Interviewer: The target is CTP:molybdopterin cytidylyltransferase from Rhodobacterales: MIVTLIPAAGASARMRGADKLLEPVDGIPALRHAVQTALAADLGPVLVTLREEDAARRRAVTGLDCQLLSVADASSGMSASLRVGGAAALALLDADRSEGSGLLVHLPDMPDIQSADLVTLAQAFSAAEPHPLRAATQDGTPGHPTLFPTRLLHQFADLTGDQGARSVLATEGVQLVPLPGRAAVMDLDTPEDWERWRAHRSSNTV

The starting design is a 71-residue minibinder: SEEQERTLRELERLIAEIKTNTSLSPGERREKVAAGERLAARAQEFADAAPSDVVAAYFQVLAQLIEKLKQ

Structure prediction before any mutation:
Amino acid sequence: MIVTLIPAAGASARMRGADKLLEPVDGIPALRHAVQTALAADLGPVLVTLREEDAARRRAVTGLDCQLLSVADASSGMSASLRVGGAAALALLDADRSEGSGLLVHLPDMPDIQSADLVTLAQAFSAAEPHPLRAATQDGTPGHPTLFPTRLLHQFADLTGDQGARSVLATEGVQLVPLPGRAAVMDLDTPEDWERWRAHRSSNTV
Amino acid sequence: SEEQERTLRELERLIAEIKTNTSLSPGERREKVAAGERLAARAQEFADAAPSDVVAAYFQVLAQLIEKLKQ
Repeated sequence: MIVTLIPAAGASARMRGADKLLEPVDGIPALRHAVQTALAADLGPVLVTLREEDAARRRAVTGLDCQLLSVADASSGMSASLRVGGAAALALLDADRSEGSGLLVHLPDMPDIQSADLVTLAQAFSAAEPHPLRAATQDGTPGHPTLFPTRLLHQFADLTGDQGARSVLATEGVQLVPLPGRAAVMDLDTPEDWERWRAHRSSNTV
Repeated sequence: SEEQERTLRELERLIAEIKTNTSLSPGERREKVAAGERLAARAQEFADAAPSDVVAAYFQVLAQLIEKLKQ
């Protein structure tokens, strides 16, 4: 069983008042698209971490088969999401007791990640030693998503500030999993990033 | 606390047994789900008394898992 966490409690600091997770991806909000991508991969439960007061993001995922988890400490969005989402994932994974289990962290501001890419990571994980996996470009540039073995999830409780999961990986041998194109490194943070991404995507449509 | 940890371990054990033990009769399965519901309710009382969003999320997903197993 692989639980997928979609961290969505963070601010859109460089969007100049807009919400990057509500930017359109094929006519739907980016957050909704990310949840649908995770559901289509069919790896296990899907968790979304949100601020409790964020009605717009909560509405964007209405009707999808995911659990919404409230994050009270909004000051460090990613670390707070990993603490909350990591605890929830550990509870589900311990209750399941399957071998080759873990947590996949899928970022909703990376719309080029496809369900097949998530499956590629999951397949490499089931065949690998119990090391964390990171998606990478074909030339070896590390990116996202990241897949953590269940044994590491207890360390998420100690995450603080802006560390993210970096301290969890610092003592581990991380295995890179190549993905097509630049999907693993293409995170979109500004309105210009989203405009450029949409323009490029349209020019590649036959 | 020791009681909280004991309650969590018992709840996780019951969930695992309900999911993996194919030899349970429908009556035996229903009894184990009812026991799991009582433990989940007790665990929720612990979360409500000194809540953090981490602890609340942990109990939320376990309670939801028990709900799905009733079906």

Where do they meet?

Designer: The binder's third helix lies against a largely hydrophobic target helix, from Arg83 to Ala95, and a strand carrying Gln67, Leu68 and Leu69. Its first helix reaches the target's Ala95 and Asp96. Every structure and change in binding here is predicted, not measured. Each round modifies the parent sequence, the best design so far.

Interviewer: With Gln60 to Arg and Gln64 to Thr, is the binder expected to keep, gain or lose binding?

Designer: Likely to keep it. In the third helix, position 60 gives up a hydrogen bond to the target's Leu68 backbone and only grazes Gln67, while Thr64 adds a hydrogen bond to Gln67. These may offset each other. The parent sequence stays.

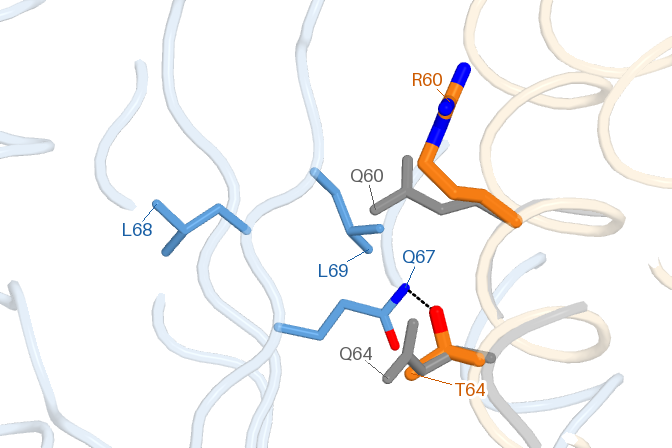
Gln60 to Arg and Gln64 to Thr near target Gln67, Leu68 and Leu69, with old side chains gray, new ones orange and target residues blue. Here and below, any dashes link polar atoms that lie close in one sampled model; the discussion ignores those that don't recur across predictions.

Interviewer: Would Lys19 to Arg help or hurt the predicted interaction?

Designer: Neither, really. Both side chains are positive, and both form a salt bridge from the first helix to the target's Asp96. Lysine stays.

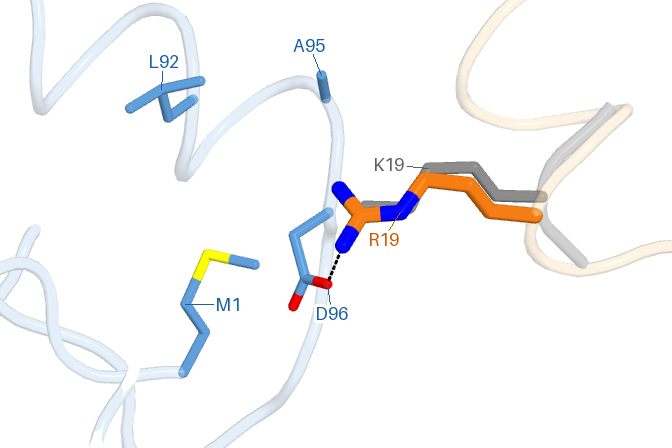
Lys19 to Arg near target Ala95 and Asp96.

Interviewer: Consider Lys19 to Pro with Leu65 to Gly. Do they raise, lower or preserve predicted binding?

Designer: They lower it, and the binder can't be placed reliably. Proline cannot form the salt bridge, and glycine removes a side chain that brushed the target's Leu92 and Ala95. Both also tend to destabilize helices, so either could be responsible.

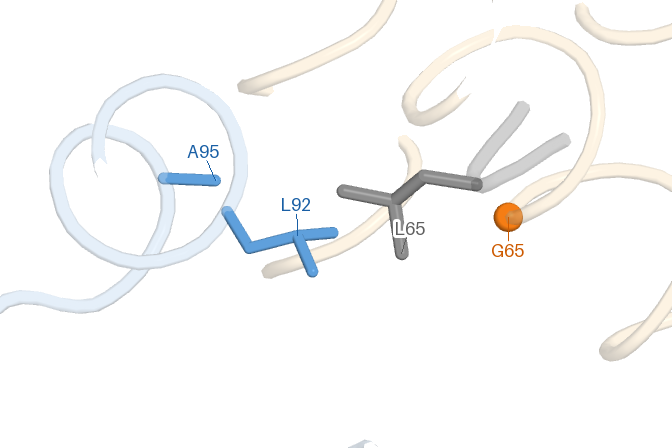
Leu65 to Gly near target Leu92 and Ala95.

Interviewer: Is Gln64 to Ala expected to be neutral for binding?

Designer: Yes, neutral. Alanine still touches the target's Gln67, so glutamine's long polar side chain seems dispensable. With no clear gain, it isn't adopted.

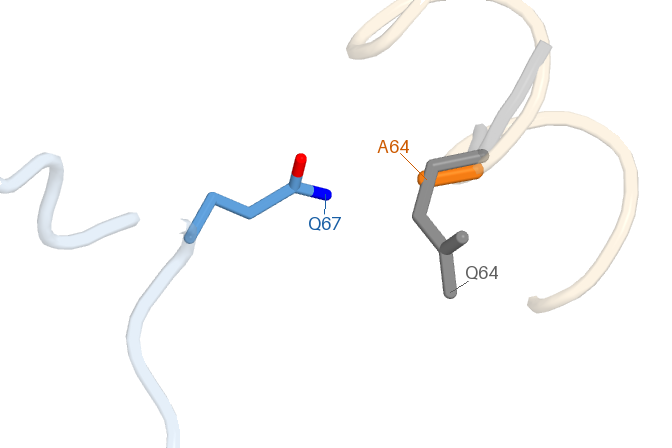
Gln64 to Ala beside target Gln67.

Interviewer: Should the Lys19 to Ile variant keep, gain or lose binding?

Designer: It's predicted to lose binding, with no dependable placement. Isoleucine cannot pair with the target's Asp96. Since arginine is tolerated, positive charge probably matters here in this arrangement.

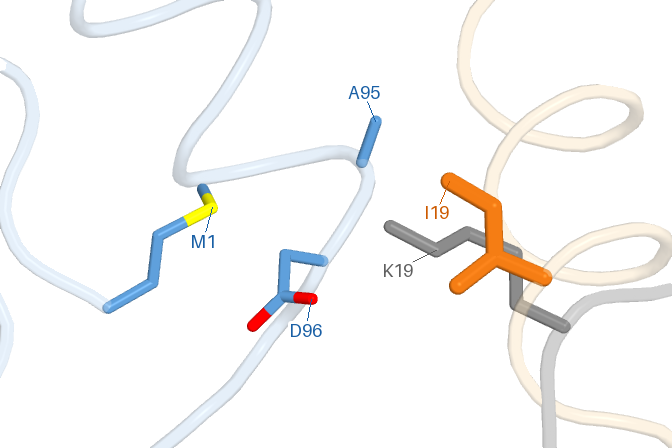
Lys19 to Ile near target Ala95 and Asp96.

Interviewer: Would Gln64 to Leu help or hurt?

Designer: Hurt, in the prediction, and the binding geometry becomes uncertain. Alanine is tolerated, so losing the amide isn't enough to explain it. A bulky hydrophobic group may suit the target's polar Gln67 poorly.

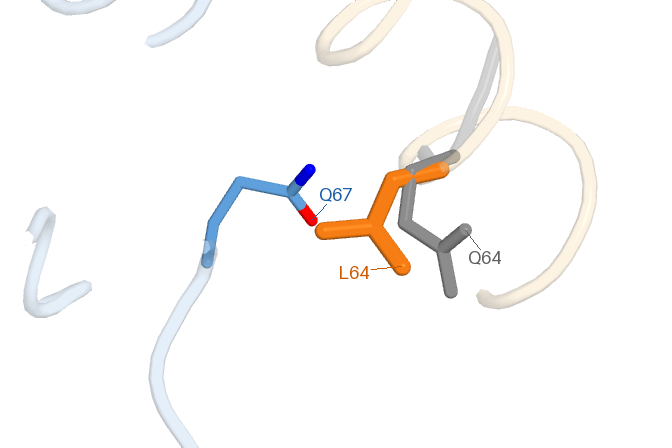
Gln64 to Leu beside target Gln67.

Interviewer: Consider Ala57 to Arg. What happens to computed binding?

Designer: It drops, and no trustworthy complex emerges. Ala57, in the third helix, rests against the target's Leu69. A long, charged side chain probably doesn't fit that close hydrophobic contact.

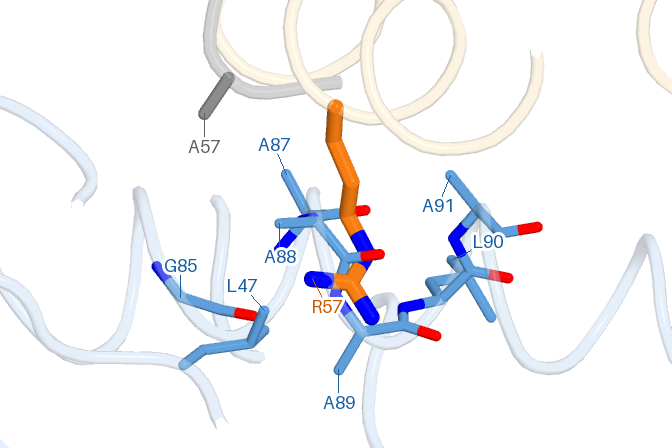
Ala57 to Arg, laid onto the earlier pose, near target Leu47, Gly85 and Ala88.

Interviewer: Is Leu62 to Met a neutral change?

Designer: No, it's predicted to be detrimental, leaving the pose in doubt. Leu62, also in the third helix, contacts the target's Ala91. Methionine is hydrophobic too, so leucine's branched, less flexible shape may be what counts.

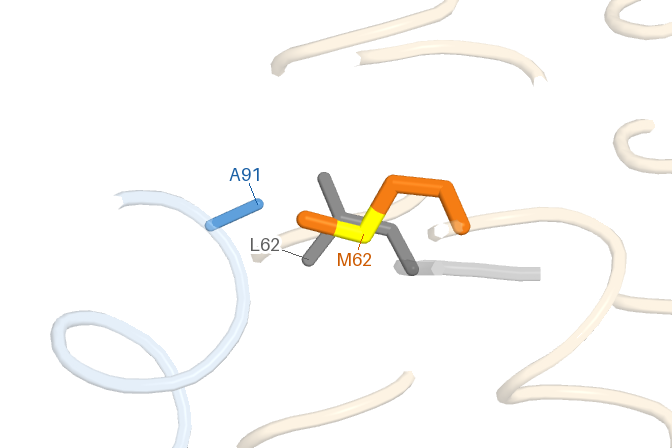
Leu62 to Met beside target Ala91.

Interviewer: What is expected from Asp53 to Glu with Val61 to Ala?

Designer: A loss of binding, with no settled pose. Early in the third helix, Asp53 hydrogen-bonds to the target's Ala72 backbone and touches Val84. Further along, Val61 sits against the target's Ala88 and Leu92. One side chain lengthens and the other shrinks, and this round can't separate their effects.

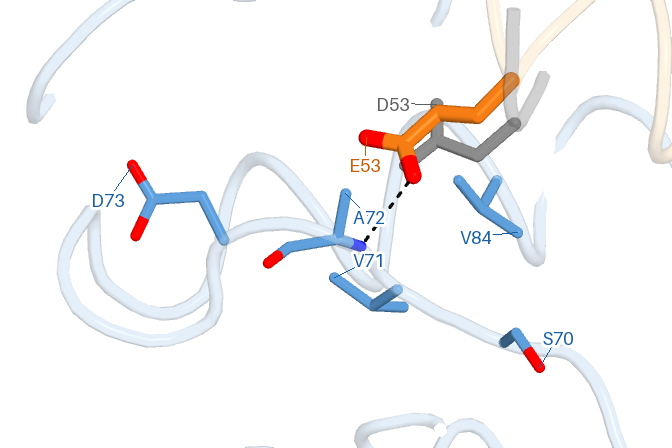
Asp53 to Glu near target Val71, Ala72 and Val84.

Interviewer: Would Asp53 to Ser help or hurt?

Designer: It's predicted to hurt, and the placement is unreliable. Serine can hydrogen-bond, but it is shorter and uncharged, and may not reproduce aspartate's hold on the target's Ala72 backbone.

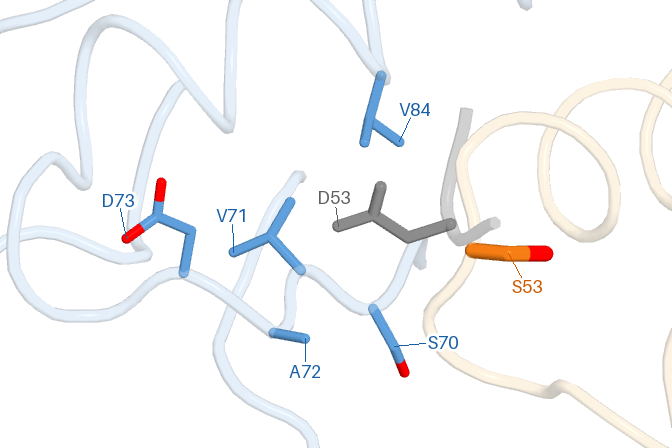
Asp53 to Ser near target Ala72, Asp73 and Val84.

Interviewer: Consider Asp53 to Phe with Gln60 to Lys. Do they raise, lower or preserve binding?

Designer: They lower predicted binding, with no convincing pose. The original residues both hydrogen-bond to target backbone, at Ala72 and Leu68. Phenylalanine's ring cannot do that, and arginine was tolerated at 60 in another pair, so I suspect position 53, though neither mutation is isolated.

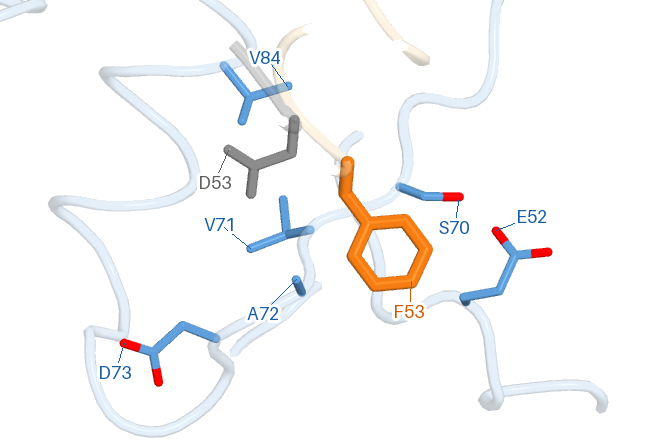
Asp53 to Phe near target Glu52, Ala72 and Val84.

Interviewer: Is Val54 to Leu with Gln64 to Glu neutral?

Designer: No, computed binding suffers and the geometry is unresolved. Val54 fits against the target's Arg83 and Val84, where leucine may be too large. Glutamate puts a charge near the target's Gln67. Either could contribute.

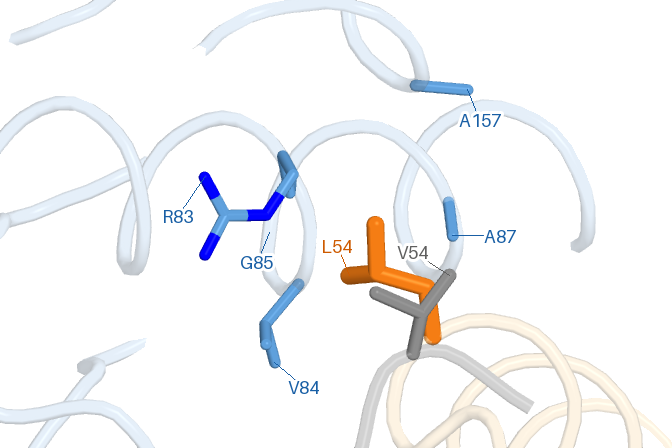
Val54 to Leu, laid onto the earlier pose, near target Arg83, Val84 and Ala87.

Interviewer: Is the Leu11 to Ile variant expected to keep, gain or lose binding?

Designer: Likely to gain, and it becomes the parent sequence. Neither side chain makes steady target contact from this first-helix position. However, the binder's Glu12 trades an unfavorable approach to the target's Asp94 for a salt bridge with Arg97, and Lys19 adds a hydrogen bond to the Asp96 backbone. The binder's Ile15 and Tyr58 lose contact with the target's Ala95 and Ala87, respectively. Isoleucine may subtly reposition the helices.

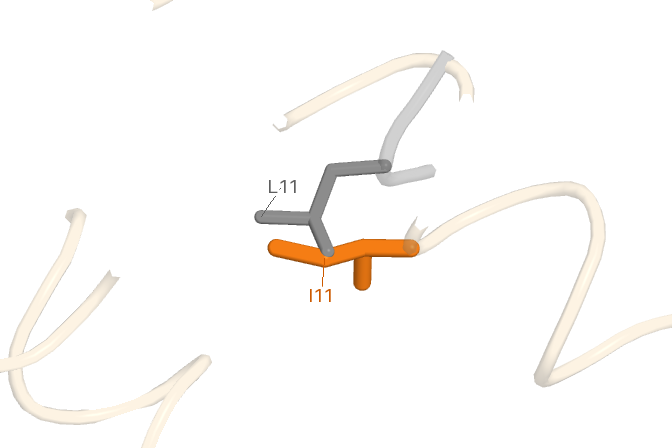
Leu11 to Ile, with no target residue close enough to draw.

Interviewer: Would Gln64 to Ser help or hurt?

Designer: Neither, by prediction. Serine replaces a packing contact with a hydrogen bond to the target's Gln67, another sign that small residues fit here. The parent sequence keeps glutamine.

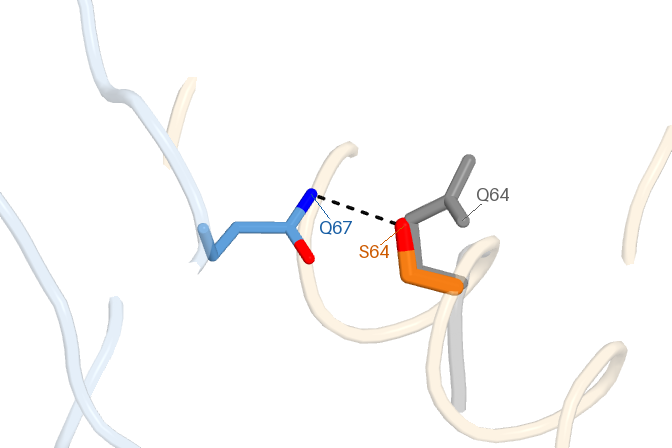
Gln64 to Ser beside target Gln67.

Interviewer: Consider Gln60 to Phe with Leu62 to Met. How does binding respond?

Designer: It's predicted to fall sharply, with no credible placement. Phenylalanine cannot keep the hydrogen bond to the target's Leu68, and methionine alters the side chain facing Ala91. Met62 alone hurt the earlier parent sequence, so the ring can't take all the blame.

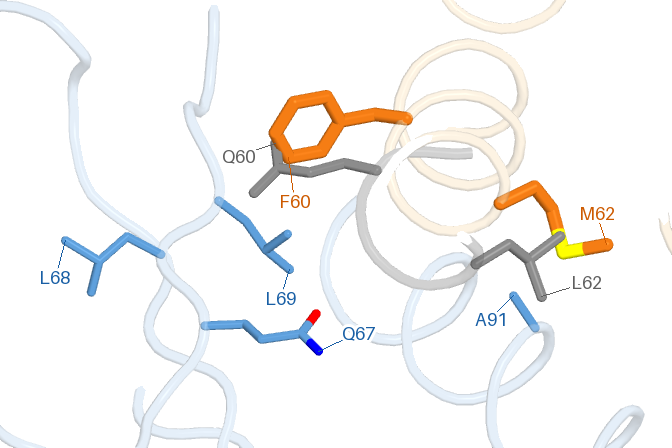
Gln60 to Phe and Leu62 to Met near target Gln67, Leu68, Leu69 and Ala91.

Interviewer: Is Arg13 to Glu with Ala35 to Val neutral?

Designer: No, it's predicted to be beneficial, and both are carried forward. These positions, in the first and second helices, make no steady target contact before or after, and the binder's Glu12 even loses its salt bridge to the target's Arg97. The contacts don't explain the gain, and neither mutation can be credited alone.

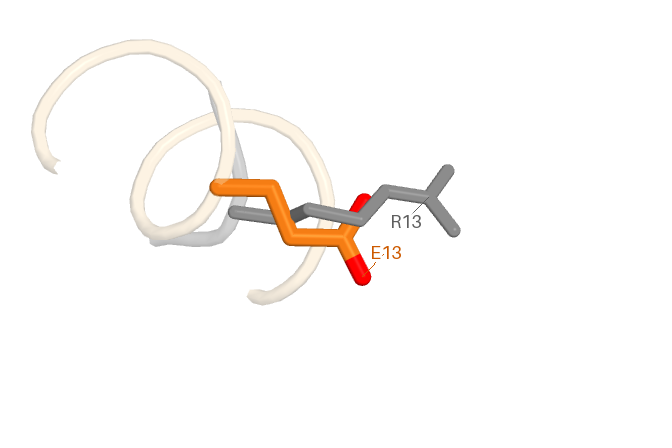
Arg13 to Glu, with no target residue close enough to draw.

Interviewer: Should Asp53 to Glu on its own keep, gain or lose binding?

Designer: It's expected to lose binding. Glutamate keeps the hydrogen bond to the target's Ala72 and touches Val71 and Val84, and the Glu12 salt bridge returns. But the binder's Ala57 loses contact with the target's Leu69, so the extra length may nudge the helix away. With serine also unfavorable, aspartate's reach and charge seem best matched.

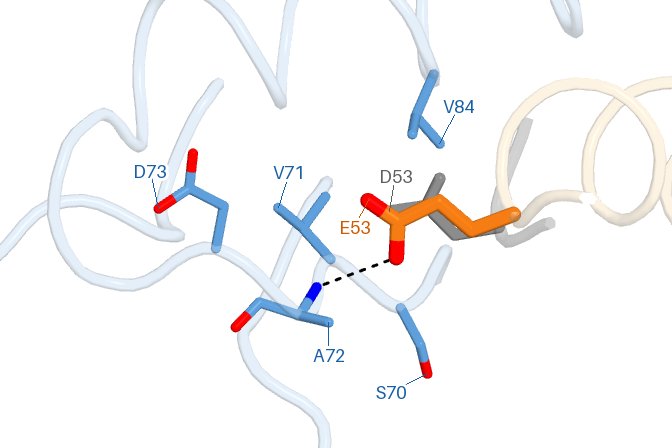
Asp53 to Glu near target Val71, Ala72 and Val84.

Interviewer: Would Gly36 to Leu help or hurt?

Designer: Help, by a large predicted margin, and it is kept. Position 36 makes no steady target contact either way, but the pose shifts. In the binder's second helix, Val35 now meets the target's Ala95, and Arg38 lies against Asp94 and hydrogen-bonds to its backbone. The binder's Lys19 lets go of the target's Asp96, and Asp53 loses its hydrogen bond to Ala72. Leucine favors helices more than glycine does, and may steady this one or change how the bundle packs.

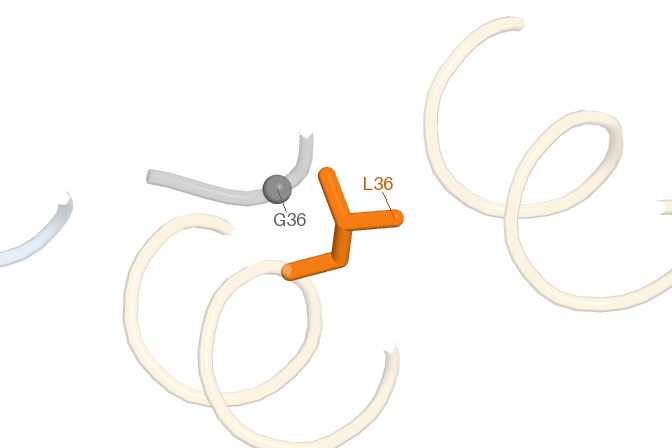
Gly36 to Leu, with the old binder laid onto the new pose and no target residue close enough to draw.

Interviewer: Which design is best overall?

Designer: The one combining Leu11 to Ile, Arg13 to Glu, Ala35 to Val and Gly36 to Leu. It is predicted to bind far better than the start, with a confidently modelled interface: SEEQERTLREIEELIAEIKTNTSLSPGERREKVAVLERLAARAQEFADAAPSDVVAAYFQVLAQLIEKLKQ

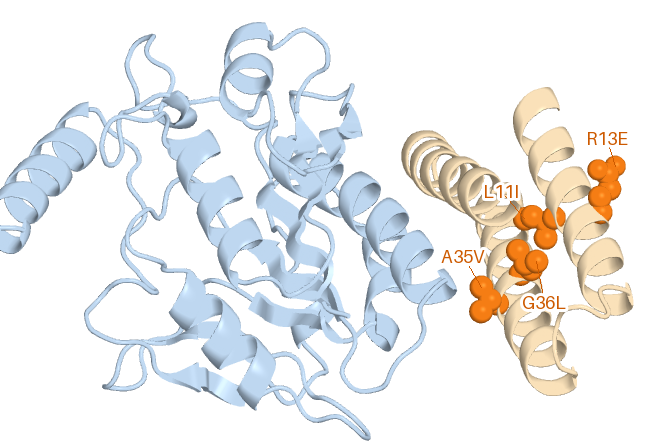
The final complex, with the target pale blue, the binder pale orange and side chains that differ from the start as orange spheres.

Interviewer: What does this target want from a binder?

Designer: The predictions favor two helices covering its alanine-rich helix with hydrophobic side chains. From the binder's second helix, Val35, Leu39 and Phe46 cover the target's Ala95, Ala91 and Leu90. From the third, Val54, Ala57, Tyr58, Val61 and Leu65 follow the surface from Arg83 to Ala95, while the loop's Pro51 touches the target's Ala157.

Polar partners line the edges. The target's Asp94 takes a salt bridge from Arg42 and hydrogen bonds from Tyr58 and Arg38, although both arginines sit near the target's positive Arg97. The binder's Asp53 pairs with the target's Arg83, and Gln64 hydrogen-bonds to the target's Gln67.

The predictions also favor leucine over glycine at binder position 36, away from the interface. Judging from the earlier pose, they favor aspartate at 53, a small residue at 57, leucine at 62, and glutamine or something small at 64. They disfavor losing the positive charge at 19 while it faces the target's Asp96, changing the reach of 53, or putting arginine at 57, methionine at 62 or leucine at 64.